# Editing a minibinder against a PTS transporter subunit

Our target is the PTS mannose/fructose/sorbose transporter subunit IIB, from Lactobacillales.

Here is its sequence: MISLVRIDDRLIHGQVAVVWTKYLGVSRIIVANNNVAKNESQKMALSLAVPSGVKAFFKTIDDTVGILSDSRSEKMKILVIVDSPQDALQLCNKLPNKINSINIGNYGRINNMNGDKKEQLADNLFVTDDDKKYLDLLCQKVDNVYIQSVPTSNKKKL

And here is the starting minibinder: MTKKEYLELKKEYVDVFKIFLLYEDALFENGGSEEELKEAYDAFMKYNREAEKKIRKYEEDNQ

Predicted structure:
């Protein structure tokens, strides 16, 4: 089983990676992101934040789907990180019944796209109208979609 | 390389990663040493980097 899918627009950073891998008891992270998968400088930068004893792999969304579609992957303890609700939804659509929980850590505080009005749904969650549609669809597909920055903080179910 | 060769390499690349993960789990379950785990990881990463180089080049050349 995929141990957790986490939405975090910073992907792997600081103590957040340490606490989540320790909490989940995982030694593997897959960053599922098409841009990072082809960007060696980003892979190197993100690798600096990977905890000791944890291995990180940077894959496209489609390659991640291929890896996790196998029934043998149900026993694997893997933390999957995506940078957006849209990419999380792609995983859920292409991996039916494989994803039981989606954690929202950080999303939307940095406005890379101009003009779009964002609504703040939580301390570290800022969403456009399109993001709301993706989150609604995620909640229809996954029973446990929740906001929690670190395992010791309060959990807010959507 | 041809489109057929690309698709075959893409499938192999995914399959080899799955086999590596299963092999790594088997080593843990059967008391594999840190040295054995490192050898397996290093061999996999060498393959993975070379396969990715070819895959990404094809994708760039063919959009």
């Amino acid at each position: 089983m995929i141990s957790l899918v986490r939405i975090d627009d910073r992907l792997i950073h600081g103590q957040v990676a340490v606490v989540w891998t320790k909490y989940l008891g995982v030694s593997r992270i897959i960053v599922a992101n098409n841009n990072v998968a082809k960007n060696e400088s980003q892979k190197m930068a993100l690798s600096l934040a990977v905890p000791s004893g944890v291995k990180a792999f940077f894959k496209t969304i489609d390659d991640t789907v291929g890896i996790l579609s196998d029934s043998r992957s149900e026993k694997m303890k893997i933390l999957v990180i995506v940078d957006s609700p849209q990419d999380a939804l792609q995983l859920c659509n292409k991996l039916p019944n494989k994803i039981n929980s989606i954690n929202i850590g950080n999303y939307g505080r940095i406005n890379n796209m101009n003009g779009d009005k964002k609504e703040q749904l939580a301390d570290n969650l800022f969403v456009t109208d399109d993001d709301k549609k993706y989150l609604d669809l995620l909640c229809q597909k996954v029973d446990n979609v929740y906001i929690q920055s670190v395992p010791t903080s309060n959990k807010k179910k959507l | 390389m041809t489109k057929k060769e690309y698709l075959e390499l893409k499938k192999e690349y995914v399959d080899v990663f799955k086999i590596f993960l299963l092999y790594e789990d088997a080593l843990f379950e059967n008391g594999g040493s840190e040295e054995e785990l490192k050898e397996a990881y290093d061999a996999f990463m060498k393959y993975n980097r070379e396969a990715e180089k070819k895959i990404r080049k094809y994708e760039e050349d063919n959009q």

Every structure and binding outcome we discuss is computed rather than measured.

## E52→Q

Our first candidate, E52→Q, is expected to weaken the complex with the target greatly. E52, on the binder's second helix, forms salt bridges with the target's K43 and K59, despite lying near its like-charged E40. Glutamine has a similar shape but no charge, and the candidate has no reliable bound pose, which suggests that the charge matters. The start remains our working design, the best so far.

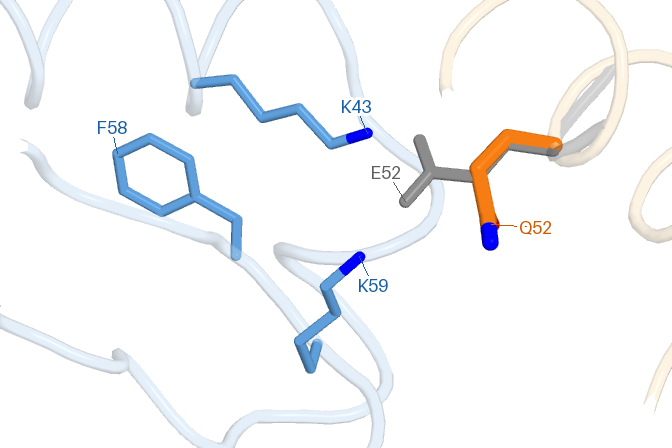
E52→Q is overlaid on the earlier pose near target K43, F58 and K59, with the old side chain gray, the new one orange and target residues blue. Only one of the repeated predictions is pictured each time, with dashes for its possible hydrogen bonds; the text goes by what most predictions agree on, which may be fewer bonds.

## E52→M

Next we try E52→M, and the predicted hold on the target is much looser. Methionine is long and flexible, but it cannot replace glutamate's salt bridges to the target's lysines. The model cannot place this candidate with confidence, and we keep E52.

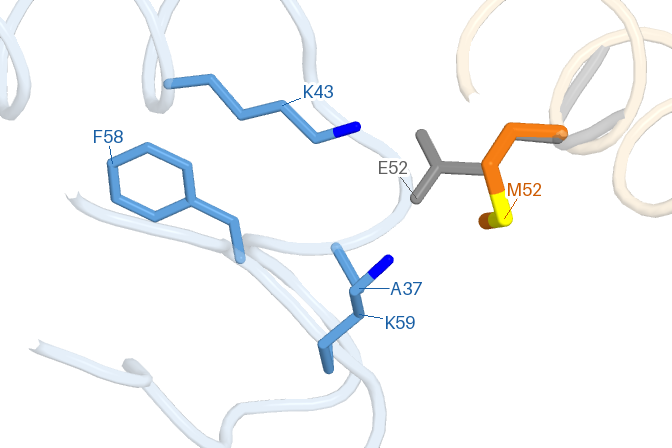
E52→M is laid onto the earlier pose beside target A37, K43, F58 and K59.

## D25→E + R56→E

D25→E + R56→E is likely, by prediction, to be detrimental to binding. D25, on the binder's first helix, pairs with target R28, while R56, on the second, rests against target K38 and pairs with target D63. One edit lengthens an acid, and the other reverses a charge. The resulting pose is uncertain, so we cannot say how either sits or which is to blame. Neither is kept.

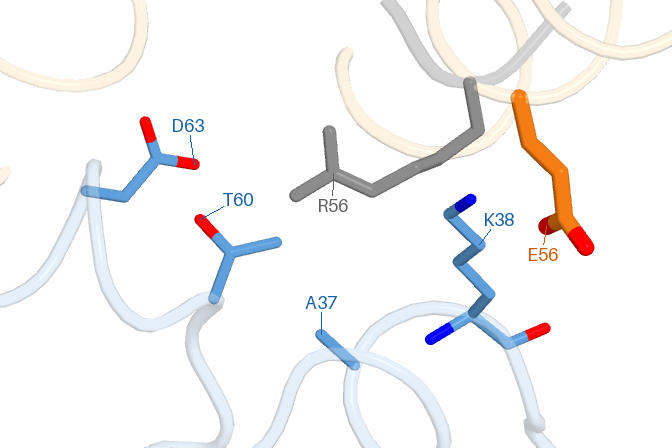
R56→E is shown with target A37, K38, T60 and D63.

## F17→Y + K18→Q

Per the model, binding after F17→Y + K18→Q moves sharply downward. On the binder's first helix, F17 nestles against target F57, K59 and I67, and K18 touches target I67 while pairing with target D70. Burying a hydroxyl could be costly, as could losing the salt bridge, but the edits come together and yield no dependable pose. We drop both.

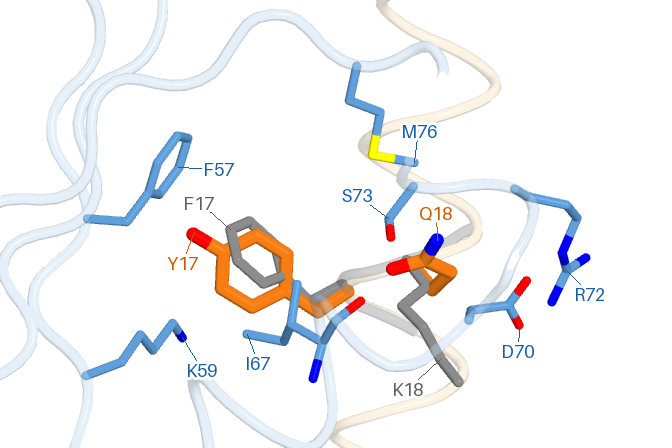
F17→Y + K18→Q is overlaid on the earlier pose, with target residues including F57, K59, I67 and D70.

## N48→Y

With N48→Y, the binder is predicted to bind far less avidly. N48, on its second helix, hydrogen-bonds to target K59. A bulky ring may be unable to reproduce that bond or may crowd its neighbors, though we have no trustworthy pose in which to check. Asparagine stays.

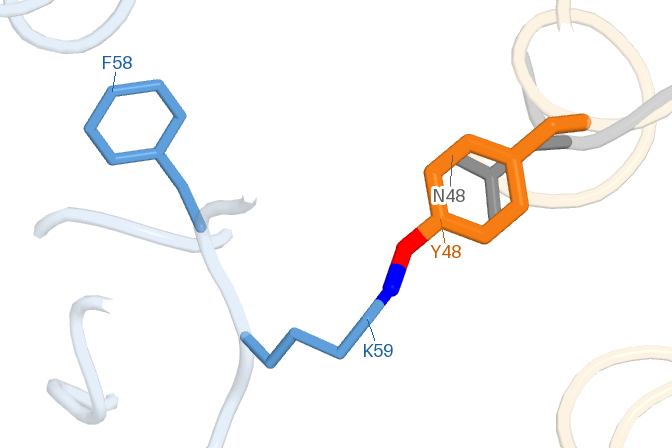
N48→Y appears beside target F58 and K59.

## F17→I

The candidate F17→I is predicted to be affinity-lowering. Isoleucine is still hydrophobic, but its shorter, branched side chain probably covers target F57, K59 and I67 less well than a flat ring does. Its own contacts remain unresolved, and we keep phenylalanine.

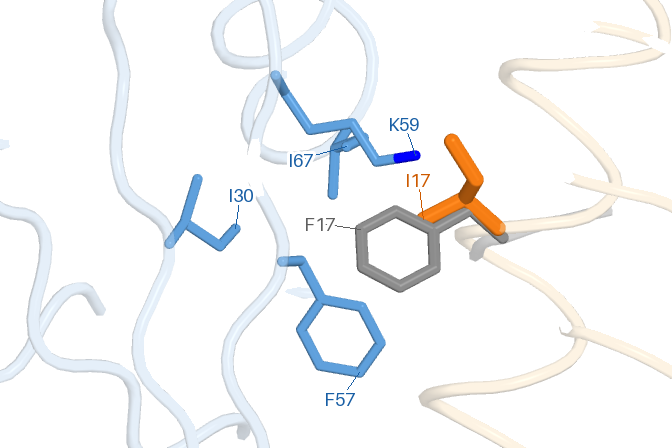
F17→I is shown among target I30, F57, K59 and I67.

## E52→A

Back on the second helix, E52→A is expected to weaken the complex severely. Alanine offers neither reach nor charge to target K43 and K59, and no convincing pose emerges. Polar, hydrophobic and small replacements have now all fared badly, which points to the carboxylate as the useful feature. E52 stays.

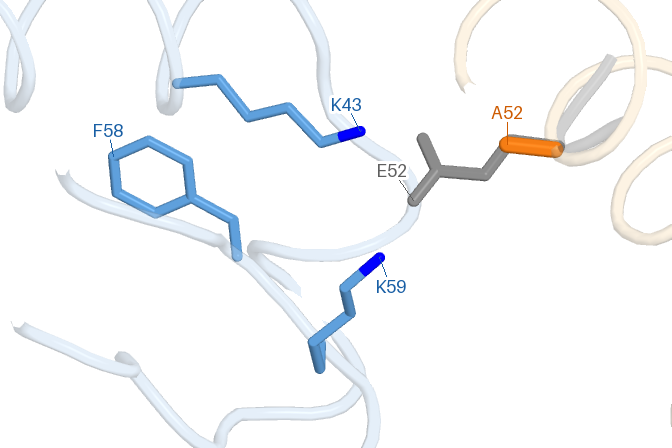
E52→A is superimposed on the earlier pose near target K43, F58 and K59.

## V14→P

Now the edit is V14→P, and the modelled hold is much looser. The binder's V14 lies against target D63, G66 and I67. Proline lacks the backbone amide hydrogen that a helix relies on, so it may distort the first helix right at the interface. The model finds no clear placement, and we retain valine.

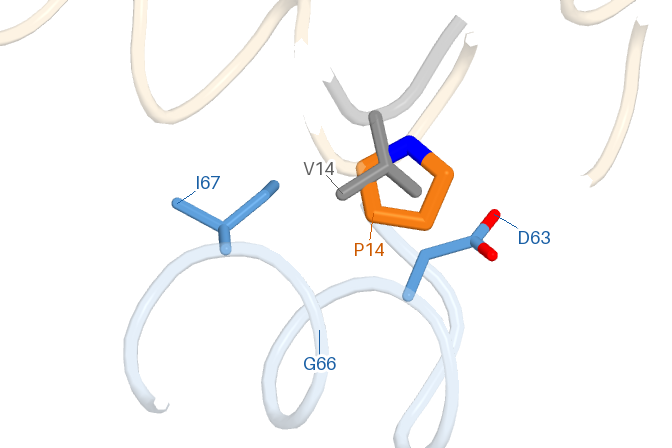
V14→P is laid onto the earlier pose beside target D63, G66 and I67.

## F17→D

Relative to the working design, F17→D is predicted to be highly detrimental to binding. It puts a short, charged side chain where a ring meets target F57, K59 and I67. No reliable pose results, but we can infer that the nearby lysine does not make up for lost packing and the cost of burying an acid. We set it aside.

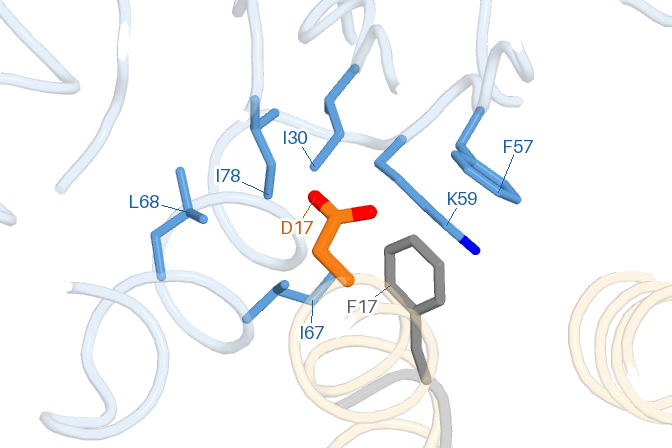
F17→D is overlaid on the earlier pose, with target residues including I30, F57, K59 and I67.

## F20→A + L21→E

Per the model, binding after F20→A + L21→E falls steeply. On the binder's first helix, F20 only grazes target F57, whereas L21 leans on target R28 and M76 and makes a backbone hydrogen bond with that arginine. The leucine looks like the greater loss, but paired edits and an uncertain pose leave that open. Neither edit goes forward.

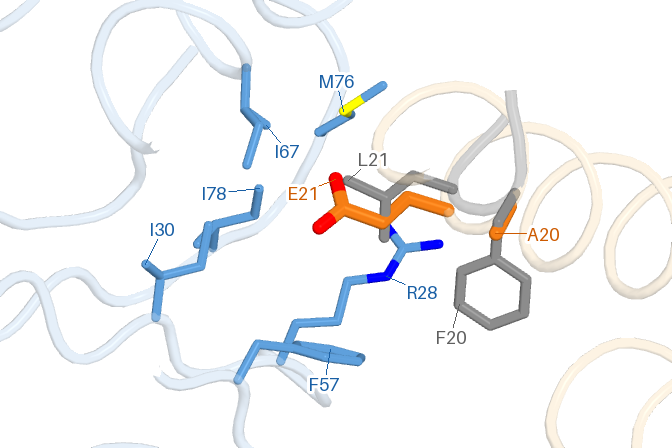
F20→A + L21→E is placed on the earlier pose, with target residues including R28, F57 and M76.

## R56→N

With R56→N, the binder is predicted to bind far more avidly, and this becomes our working design. Arginine touches target K38 and forms a salt bridge with target D63, while asparagine merely brushes K38. Elsewhere, binder E59 gains a salt bridge to target K38, and binder F20 settles against target F57.

Why might giving up a salt bridge help? Perhaps removing a long, positive side chain from beside the target's K38 relieves repulsion and frees that lysine to pair with the binder's E59.

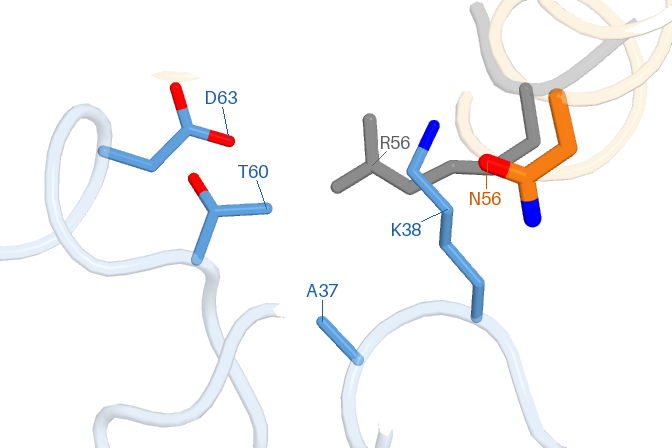
R56→N is shown with target A37, K38, T60 and D63.

## Y47→W

The candidate Y47→W is computed to be roughly affinity-preserving. At this position on the binder's second helix, neither tyrosine nor tryptophan makes a lasting contact with the target, so the larger ring presumably has little to offer. The working design keeps Y47.

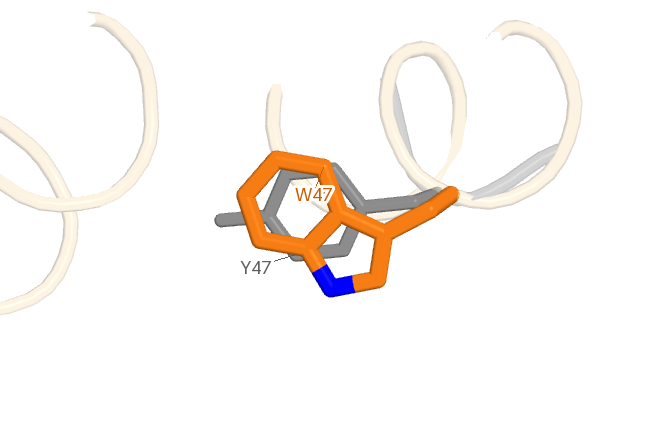
Y47→W is shown with no target residue close enough to draw.

## L21→S

L21→S is expected to weaken the complex greatly. In the working design, L21 fits against target R28, F57 and M76. Serine could in principle keep the backbone hydrogen bond with target R28, yet the candidate cannot be placed reliably. With this position now edited alone, we can infer that its nonpolar bulk matters. Leucine stays.

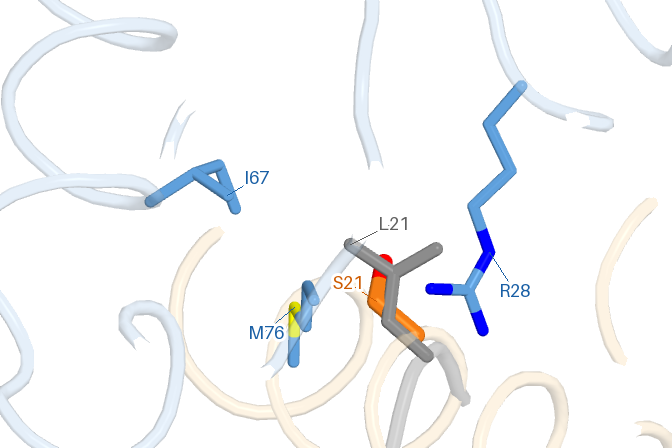
L21→S is overlaid on the earlier pose near target R28, I67 and M76.

## F17→D

We try F17→D again, now with N56 in the binder, and the predicted hold is once more much looser. Here the ring contacts target I30 as well as F57, K59 and I67, while aspartate leaves the pose in doubt. The gain from R56→N apparently cannot cover the loss of this packing, so F17 remains.

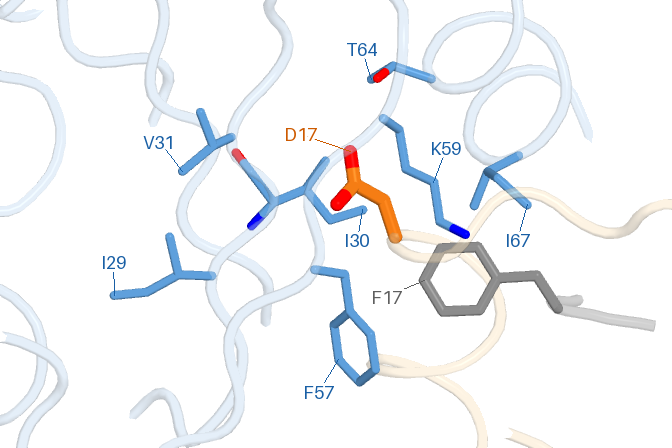
F17→D is laid onto the earlier pose, with target residues including I30, F57, K59 and I67.

## F20→Y + F44→Y

F20→Y + F44→Y is likely, on the model's account, to be beneficial for binding, and we carry both forward. These rings, one on each binder helix, lie against target F57 before and after. Y44 adds a hydrogen bond to target K59, which loses its salt bridge with binder E52. Binder K18 also gains a hydrogen bond to the backbone of target G66.

Tyrosine seems to suit a surface where an aromatic ring adjoins a lysine, although we cannot credit either edit alone.

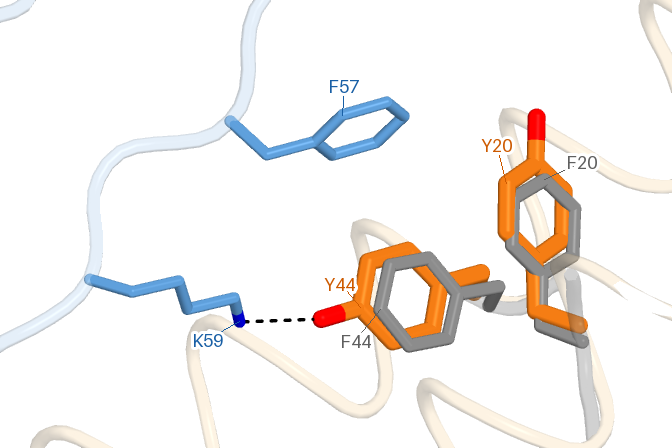
F20→Y + F44→Y is shown beside target F57 and K59.

## K18→I

Per the model, binding after K18→I moves upward, so isoleucine joins the working design. The lysine's salt bridge to target D70 and hydrogen bond to target G66 disappear, but isoleucine keeps the packing against target I67 and D70 and extends it to R72. Binder D15 gains a salt bridge with that arginine, while binder V14 loses touch with target D63.

As at position 56, removing a positive charge near a basic target residue may let a neighboring binder acid engage it.

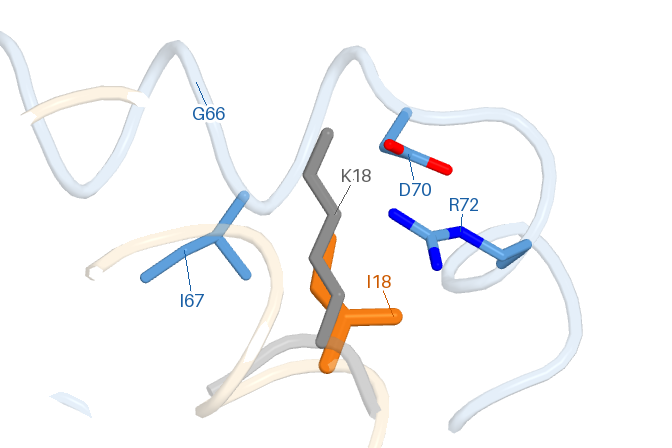
K18→I appears with target G66, I67, D70 and R72.

## L21→V

With L21→V, the binder is predicted to bind about as before. Valine still meets target R28 and M76, but loses the contact with target F57 and the backbone hydrogen bond to R28. Binder I18 now reaches target M76, which may compensate. A smaller hydrophobic residue seems tolerable here, but the working design keeps leucine.

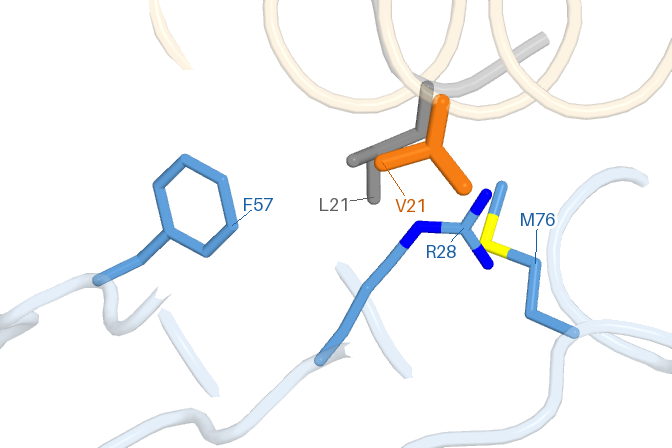
L21→V is shown with target R28, F57 and M76.

## The resulting design

Our best design overall carries K18→I + F20→Y + F44→Y + R56→N. It is predicted to bind far better than the start, and its interface is modelled with confidence.

Here is its sequence: MTKKEYLELKKEYVDVFIIYLLYEDALFENGGSEEELKEAYDAYMKYNREAEKKINKYEEDNQ

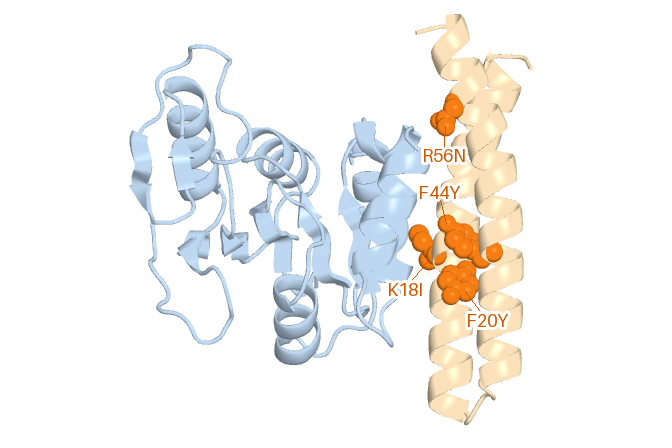
The whole final complex shows the target in pale blue and the binder in pale orange, with side chains that differ from the start as orange spheres.

## What this target wants from a binder

The predictions favor a hydrophobic center on the binder's first helix. Phenylalanine at 17 covers target I30, F57, K59 and I67, isoleucine is preferred to lysine at 18, and leucine or valine at 21 meets target R28 and M76. Binder V14 and L22 extend that surface, and tyrosines at 20 and 44, tested only together, are favored against target F57.

Around this center, the predictions favor partners for the target's basic residues. Binder Y13, Y44 and N48 hydrogen-bond to target K59. Among the binder's acids, E52 pairs with target K43, E59 with target K38, D15 with target R72, and E24 and D25 with target R28. At binder position 56, small, neutral asparagine is preferred to arginine.

They argue against neutralizing the binder's E52, putting proline at 14, swapping the ring at 17 for aspartate or isoleucine, or placing serine at 21 or tyrosine at 48. And they suggest judging each salt bridge by its surroundings, since at 18 and 56 predicted binding improves when a positive side chain goes and a nearby acid finds a partner.